# Minibinder design against a Burkholderiales DUF3299 domain-containing protein

Target sequence: MHKRIKHSALRRHLLKGLIAAPYLATPHWVQAAQFPEISWEALIPPNWDPMKSFRDLQHLANAPDSDPRVQTLYGRMRKVWDEAPTVASLKGRRVKIPGFIVPLEGGGEKGLKEFLLVPYFGACIHTPPPPANQIIHVTSNPPVKGFQTMTAVWVSGTMELERGESEMGASGYRIQAARVEKYREK

Starting binder: GLKEIKLARKILLGFAKDSDNVPALAHIAKIFKRYMDRKKDEMNDEEKKEFEKMMEEFKKRYEEILKKKQ

Backbone model:
């Protein structure tokens, strides 16, 4: 009988010990880098042409500003904004983005379950909604407490290209929040 | 084209006339400027002048709102 059988048994025990060693520690810096910061400008497709949808209204270009037909431009702008395209390459990306909270569901003692994240103070509340590619529908499970309308926050999570409609505005993006943190102005 | 720029002017200045929210005005102007800047190489001189006129009118309105909100 060859001694090869004994050597095979010894090698199997060594392999078991080697498999366990890689799990002892995950560097803390790996977790801190999970959600890179992006800007609101990164959410706008580079080739987006908002004036394309106004081609049939170019006969109003030289009309006086008082012309009642000019009101159709404002209605068309609303539609163009609500239908604003999204950046396809952002799908599935982990991101961290700062913005302001517009509550949709929850609040008070039970915490916020759903909100819109918007790029400037007063959006959707004191002004018409920004374009859909400038609004993120955020869900939080468990609900997050201590956040009110227009609280400045960081939202971290995975970006999804899921359109949503609400009475507060149309969103082109969705994040299921991994973290919601108050924004520090310092 | 020139008609497109004139139409963009009506939209931008119409929004600026109806709003006194400074961050909203800055945000919409940035969107229109970003779009127009991408088209600059395709603009003739008349179109460039019309775009510059639009941005100057918007800037004037923006500054008026800032002064009123002192």
């Amino acid at each position: 009988m060859h001694k090869r059988i004994k050597h095979s048994a010894l090698r199997r025990h060594l392999l078991k010990g080697l498999i366990a060693a890689p799990y002892l520690a995950t560097p803390h810096w790996v977790q801190a880098a999970q959600f890179p910061e992006i800007s609101w400008e990164a959410l706008i497709p580079p080739n987006w042409d908002p004036m394309k949808s106004f081609r049939d209204l170019q006969h109003l270009a030289n009309a006086p500003d008082s012309d009642p037909r000019v009101q159709t431009l404002y209605g068309r702008m609303r539609k163009v904004w609500d239908e604003a395209p999204t950046v396809a390459s952002l799908k599935g990306r982990r991101v961290k983005i700062p913005g302001f909270i517009v509550p949709l569901e929850g609040g008070g003692e039970k915490g916020l379950k759903e909100f819109l994240l918007v790029p400037y103070f007063g959006a959707c509340i004191h002004t018409p909604p920004p374009p859909a590619n400038q609004i993120i529908h955020v869900t939080s499970n468990p609900p997050v407490k201590g956040f009110q309308t227009m609280t400045a926050v960081w939202v971290s999570g995975t970006m999804e290209l899921e359109r949503g409609e609400s009475e507060m505005g149309a969103s082109g993006y969705r994040i299921q929040a991994a973290r919601v943190e108050k924004y520090r102005e310092k | 084209g020139l008609k497109e720029i004139k139409l963009a002017r009506k939209i931008l200045l119409g929004f600026a006339k109806d709003s006194d929210n400074v961050p909203a005005l800055a945000h919409i102007a940035k969107i229109f400027k970003r779009y127009m800047d991408r088209k600059k190489d395709e603009m003739n001189d008349e179109e460039k002048k019309e775009f510059e006129k639009m941005m100057e009118e918007f800037k004037k309105r923006y500054e008026e709102i800032l002064k009123k909100k002192q």

All structures and binding outcomes here are computed predictions, and none has been measured.

## The helical face and the Asp49 edge

The predicted effect of K10R+I28Y on binding is negative. On binder helix 1, Arg10 keeps the lysine's salt bridge to target Asp65 and adds hydrogen bonds to the target backbone at Leu60 and Ala61. On helix 2, Tyr28 lies against target Met77 and Trp81, as isoleucine does, and adds a hydrogen bond to Trp81. These gains do not explain the decline. The starting binder remains the reference, the best design so far and the basis for each new variant.

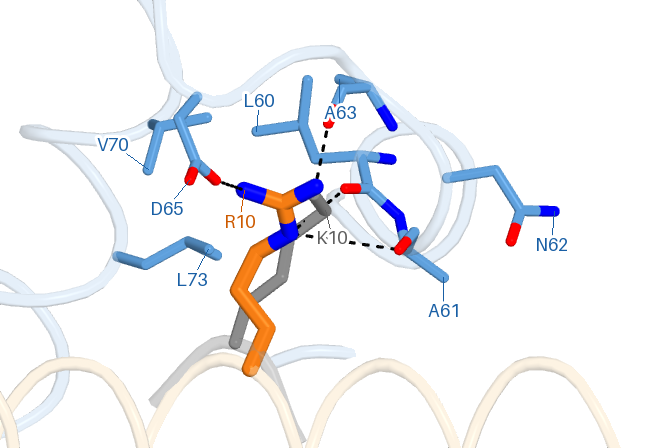
K10R near target Leu60, Ala61, Ala63 and Asp65, with the old side chain gray, the new one orange and target residues blue. In every panel, a dashed line is a polar contact in that particular model; the text follows the consensus of the predictions, so the two can differ.

For Y35N, predicted affinity improves over the reference. Tyr35 on binder helix 2 hydrogen-bonds to target Asp49 and rests against Asp49, Pro50 and Met51. Asparagine keeps the Asp49 interactions and gives up the other two, suggesting that a compact polar group fits this edge better than a bulky ring. This variant becomes the reference.

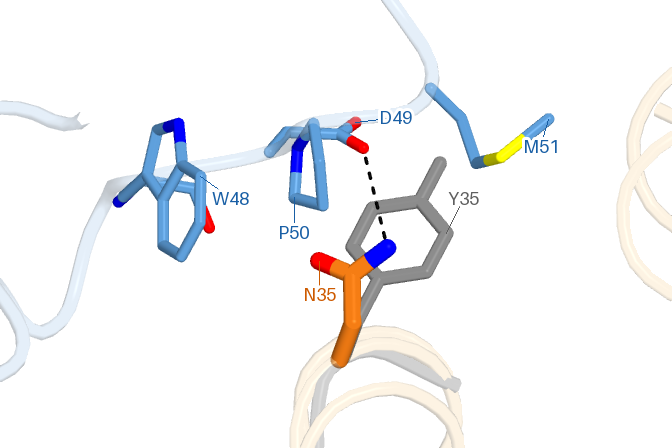
Y35N beside target Asp49, Pro50 and Met51.

A8L+N35Y is expected to leave the binder holding the target less tightly. Leu8 on binder helix 1 touches target Met51 as alanine does, and Tyr35 regains its earlier contacts. Meanwhile, binder Leu7 loses target Met51 and Leu57, and binder Lys39 loses its salt bridge to target Asp49. Two larger side chains may crowd the area, though their shares cannot be separated. Ala8 and Asn35 stay.

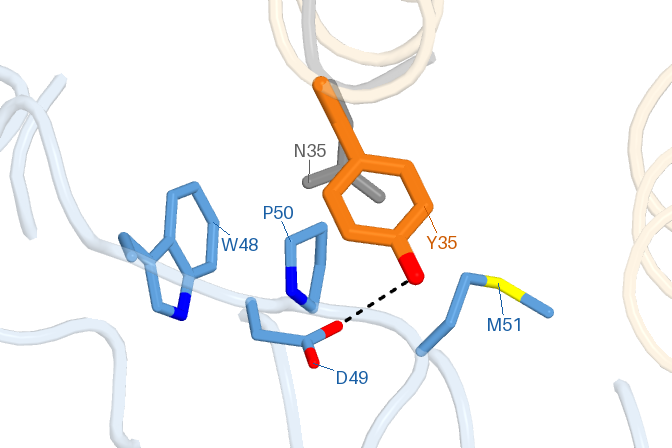
N35Y beside target Asp49, Pro50 and Met51.

The modelled effect of L7T+R38H on binding is strongly negative. Binder Leu7 sits in a mostly hydrophobic patch formed by target Met51, Phe54, Leu57, Gln58, Leu60 and Leu73. The shorter, more polar threonine reaches only Met51 and Leu73. His38 on binder helix 2 preserves arginine's hydrogen bond to the backbone of target Pro46, so lost packing at position 7 is the likelier cause, although it is not isolated. Neither mutation is kept.

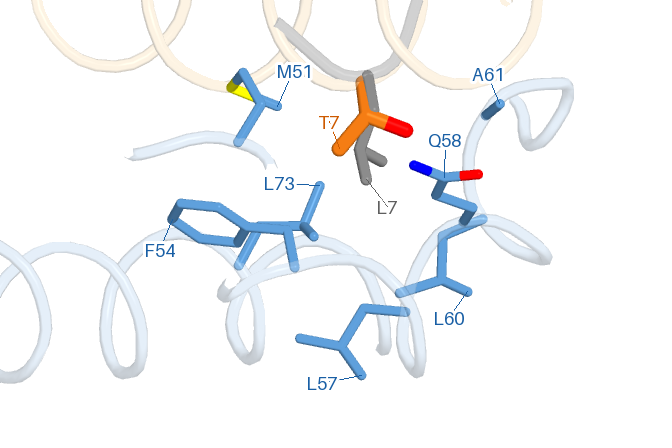
L7T among target Met51, Phe54, Leu57, Leu60 and Leu73.

For I28M, computed affinity falls far below the reference. Binder Ile28 contacts both Met77 and Trp81 of the target, whereas methionine retains only Trp81. Both side chains are hydrophobic, so shape probably matters: branched isoleucine may fill this space better than a flexible, unbranched chain. Ile28 stays.

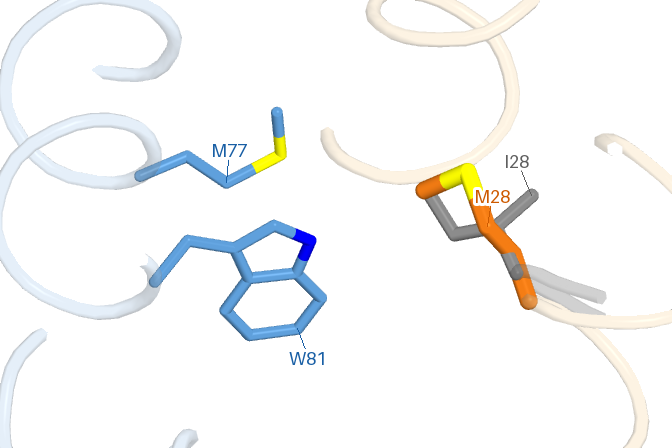
I28M against target Met77 and Trp81.

## The Tyr120 loop and neighbouring surfaces

With N21S, the binder is predicted to hold the target about as tightly. Asn21, in the loop between binder helices 1 and 2, leans on target Thr127, which the shorter serine only grazes. That contact appears to contribute little, and the reference keeps Asn21.

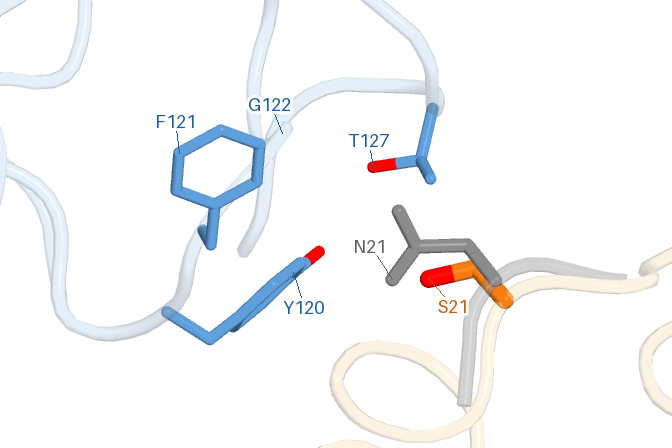
N21S near target Tyr120, Phe121, Gly122 and Thr127.

The predicted effect of H27F on binding is negative. His27 on binder helix 2 nestles against target Pro119, Tyr120 and Gln134 and hydrogen-bonds to Gln134. Phenylalanine also reaches target Pro130 and Pro131 but cannot form that bond. Nearby, binder Ile31 loses target Pro131, and binder Phe32 loses target Trp81. The extra nonpolar contact apparently fails to repay these losses, and His27 stays.

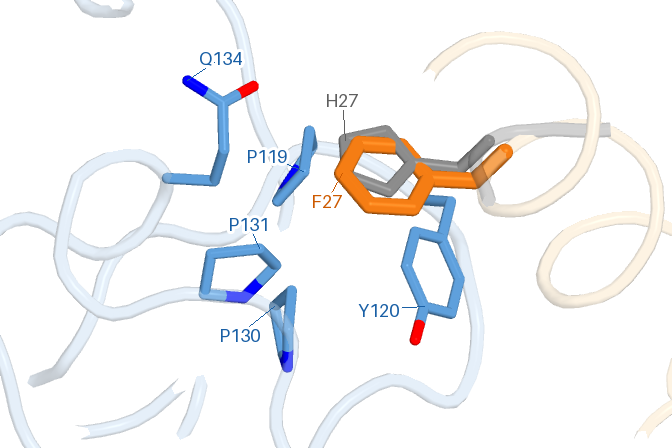
H27F among target Pro119, Tyr120, Pro130, Pro131 and Gln134.

For I11L+R38S, modelled affinity rises above the reference. Leu11 on binder helix 1 keeps isoleucine's contacts with target Met51, Phe54, Leu73 and Met77 and adds Tyr74. Binder Ser38 gives up the backbone bond to target Pro46 and has no stable partner. Among other shifts, binder Arg9 loses a salt bridge to target Asp65. Leucine's branching may suit the hydrophobic patch better, but neither mutation is tested alone. Both pass into the new reference.

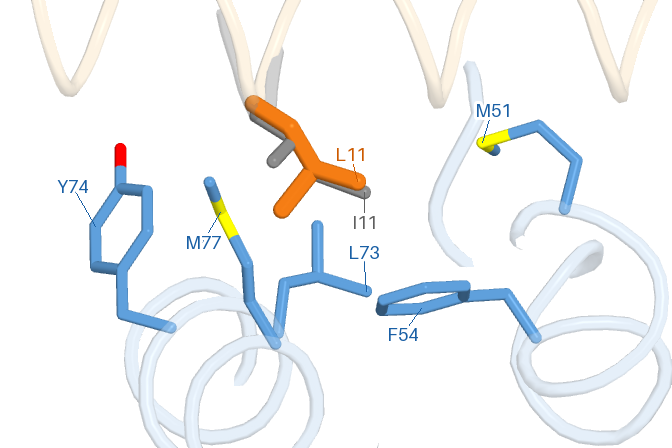
I11L among target Met51, Phe54, Leu73, Tyr74 and Met77.

H27F+R34S is expected to leave the binder attached much less tightly. Binder Phe27 again trades the hydrogen bond to target Gln134 for proline contacts. Further along helix 2, Arg34 lies against target Ile44 and hydrogen-bonds to its backbone, and serine does neither. The drop is larger than for H27F alone, which suggests that Arg34 matters, although the reference has changed in between. The pair is dropped.

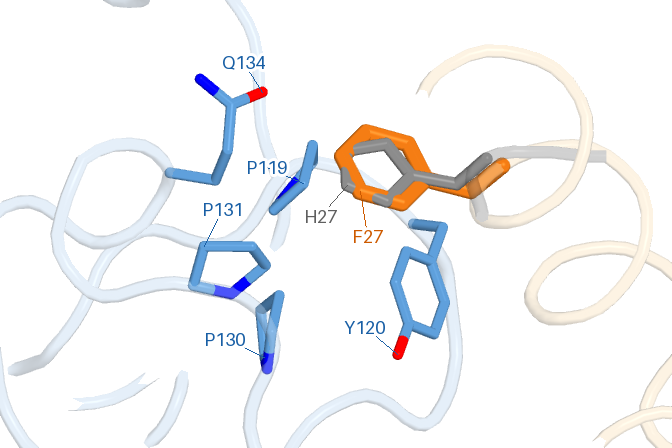
H27F with target Tyr120, Pro130, Pro131 and Gln134.

## The polar rim and the core it surrounds

The computed effect of K3R+K39R on binding is negative. Arg3, early in binder helix 1, touches target Gln58 and Ala61 just as lysine does. Arg39 on binder helix 2 keeps the salt bridge to target Asp49 and also presses against that residue. Charges and partners are preserved, so the contacts offer no clear explanation. Both lysines stay.

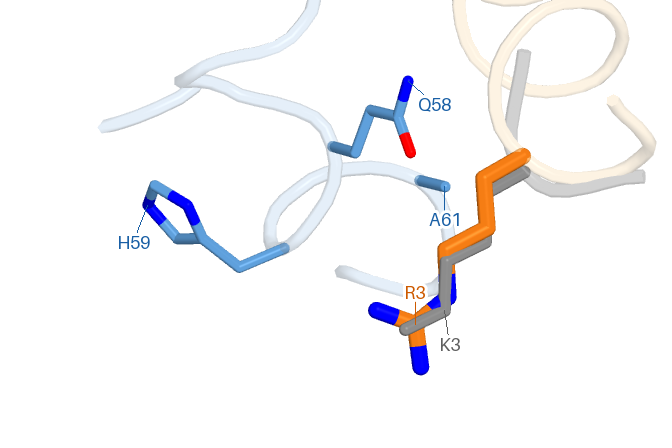
K3R near target Gln58, His59 and Ala61.

For H27M+K39Q, predicted affinity declines sharply from the reference. Binder Met27 picks up target Pro130 and Pro131 but loses Pro119 and the hydrogen bond to Gln134. Uncharged Gln39 on the binder only brushes target Asp49, where lysine forms a salt bridge. Removing both polar interactions plausibly accounts for the drop, and neither mutation is kept.

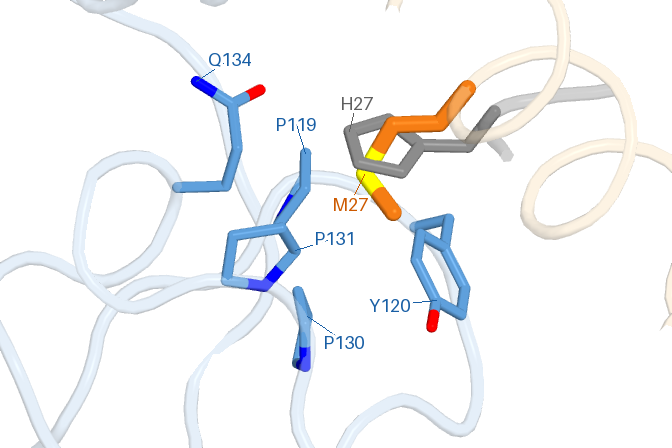
H27M among target Pro119, Tyr120, Pro130, Pro131 and Gln134.

L7Y is predicted to leave the binder holding the target far less tightly. In the current reference, binder Leu7 fits against target Gln58, Leu60, Ala61 and Leu73. The tyrosine variant cannot be placed reliably on the target, so its contacts are unknown. A large ring with a polar tip may simply not fit there. Leu7 stays.

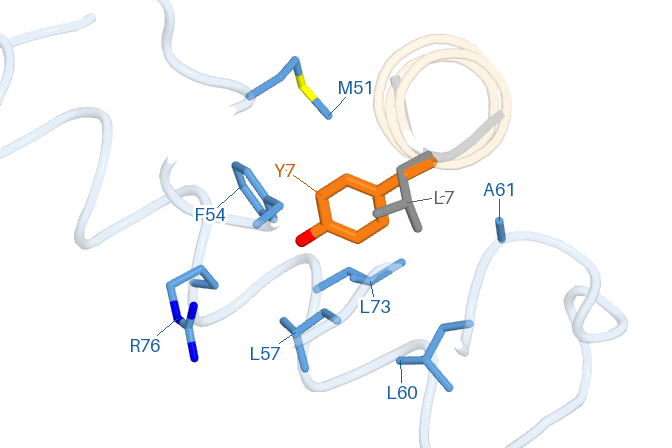
L7Y laid onto the earlier design's pose, near target Phe54, Leu57, Leu60 and Leu73.

The modelled effect of K10R+A29G on binding is neutral. Binder Arg10 again keeps the salt bridge to target Asp65 and adds backbone bonds to target Leu60 and Ala61. Possibly offsetting this, binder Lys3 and Lys6 lose target Ala61, and Lys6 loses its hydrogen bond to target Asn62. Position 29 on binder helix 2 has no lasting target contact with either residue. The result hints that I28Y drives the earlier K10R+I28Y decline, without proving it. The reference is unchanged.

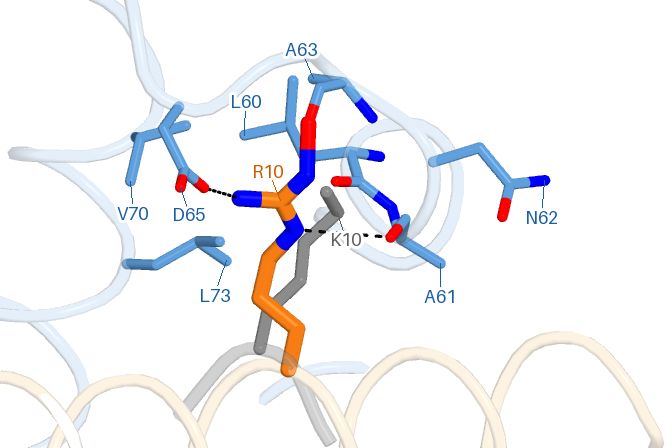
K10R near target Leu60, Ala61, Asn62 and Asp65.

For K39Y, computed affinity drops far below the reference. Binder Tyr39 touches target Asp49 and hydrogen-bonds to it, but lacks the charge for lysine's salt bridge. A positive charge therefore seems important here, though the decline with K3R+K39R suggests that charge may not be the whole story. Lys39 stays.

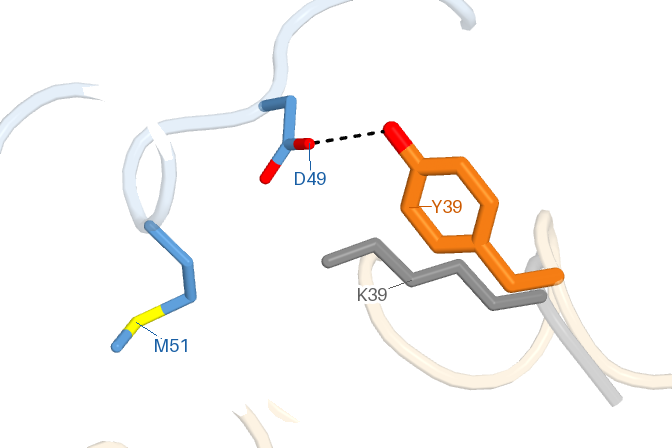
K39Y beside target Asp49 and Met51.

With K6Q+A8R, the binder is expected to hold the target much less tightly. On binder helix 1, Gln6 keeps the hydrogen bond to target Asn62 but loses Ala61. Binder Arg8 still touches target Met51 and gains a salt bridge to Asp49, while binder Lys17 gains one to target Asp65. However, binder Lys3, Leu7 and Ala24 lose target Ala61, Leu60 and Thr127, respectively. The binder may shift in a way that costs more than the new charge pairs return. Neither mutation is kept.

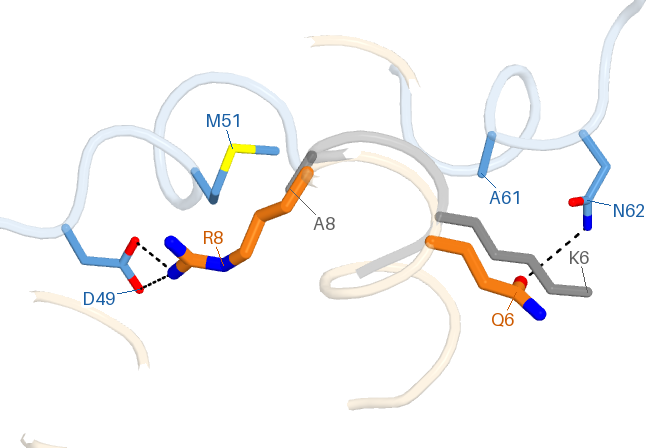
K6Q+A8R near target Asp49, Met51, Ala61 and Asn62.

The predicted effect of P23V+R34M on binding is negative. Val23, near the start of binder helix 2, rests on target Tyr120 as proline does. Binder Met34 touches target Glu41 and Ile44 but cannot donate arginine's hydrogen bond to the Ile44 backbone, and binder Ile28 loses target Met77. The missing bond would also fit the H27F+R34S result, but position 34 is never changed alone. The pair is dropped.

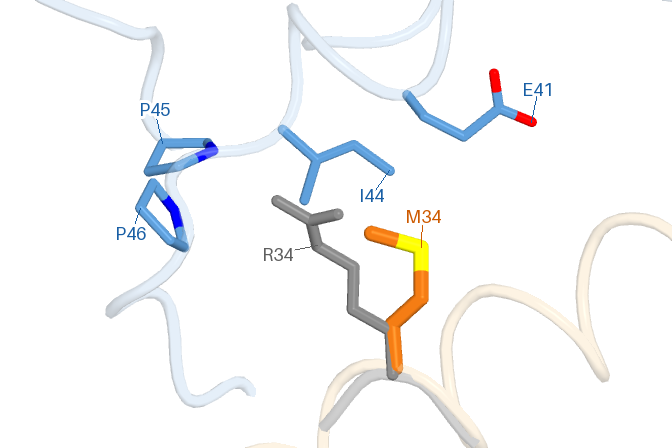
R34M near target Glu41, Ile44, Pro45 and Pro46.

## The whole interface

The best design overall carries I11L+Y35N+R38S. It is predicted to bind better than the starting binder, and its interface is modelled with confidence.

Final binder: GLKEIKLARKLLLGFAKDSDNVPALAHIAKIFKRNMDSKKDEMNDEEKKEFEKMMEEFKKRYEEILKKKQ

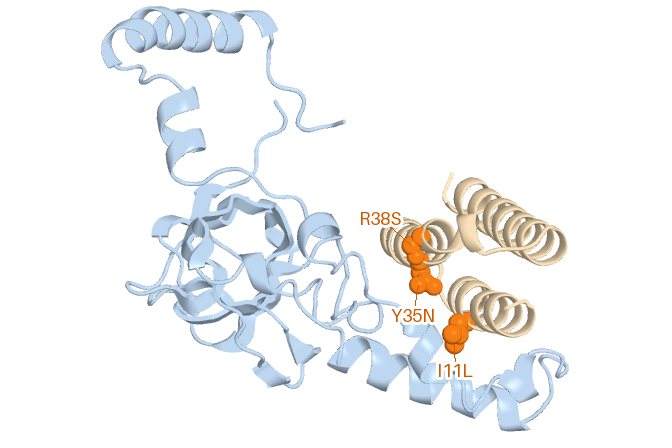
The final complex, with the target pale blue, the binder pale orange and the side chains changed by I11L+Y35N+R38S as orange spheres.

The predictions favor a core of branched hydrophobic side chains on the binder: Leu7 against target Leu60 and Leu73, Leu11 among target Met51, Phe54, Leu73, Tyr74 and Met77, and Ile28 across target Met77 and Trp81. Binder Ile31 and Phe32 also cover Trp81, but are untested.

Around that core, they favor specific polar partners. Binder His27 hydrogen-bonds to target Gln134, while the binder's compact Asn35 and positive Lys39 both engage target Asp49. Binder Arg34 probably helps through the backbone of target Ile44. Binder positions 21 and 38 tolerate serine.

The predictions disfavor tyrosine at binder positions 7, 35 and 39, methionine at 28 and phenylalanine at 27. Paired mutations also caution against a small polar residue at 7, bulk at 8 and losing arginine at 34. Preserving the existing packing and polar partners appears to matter more than adding hydrogen bonds or salt bridges.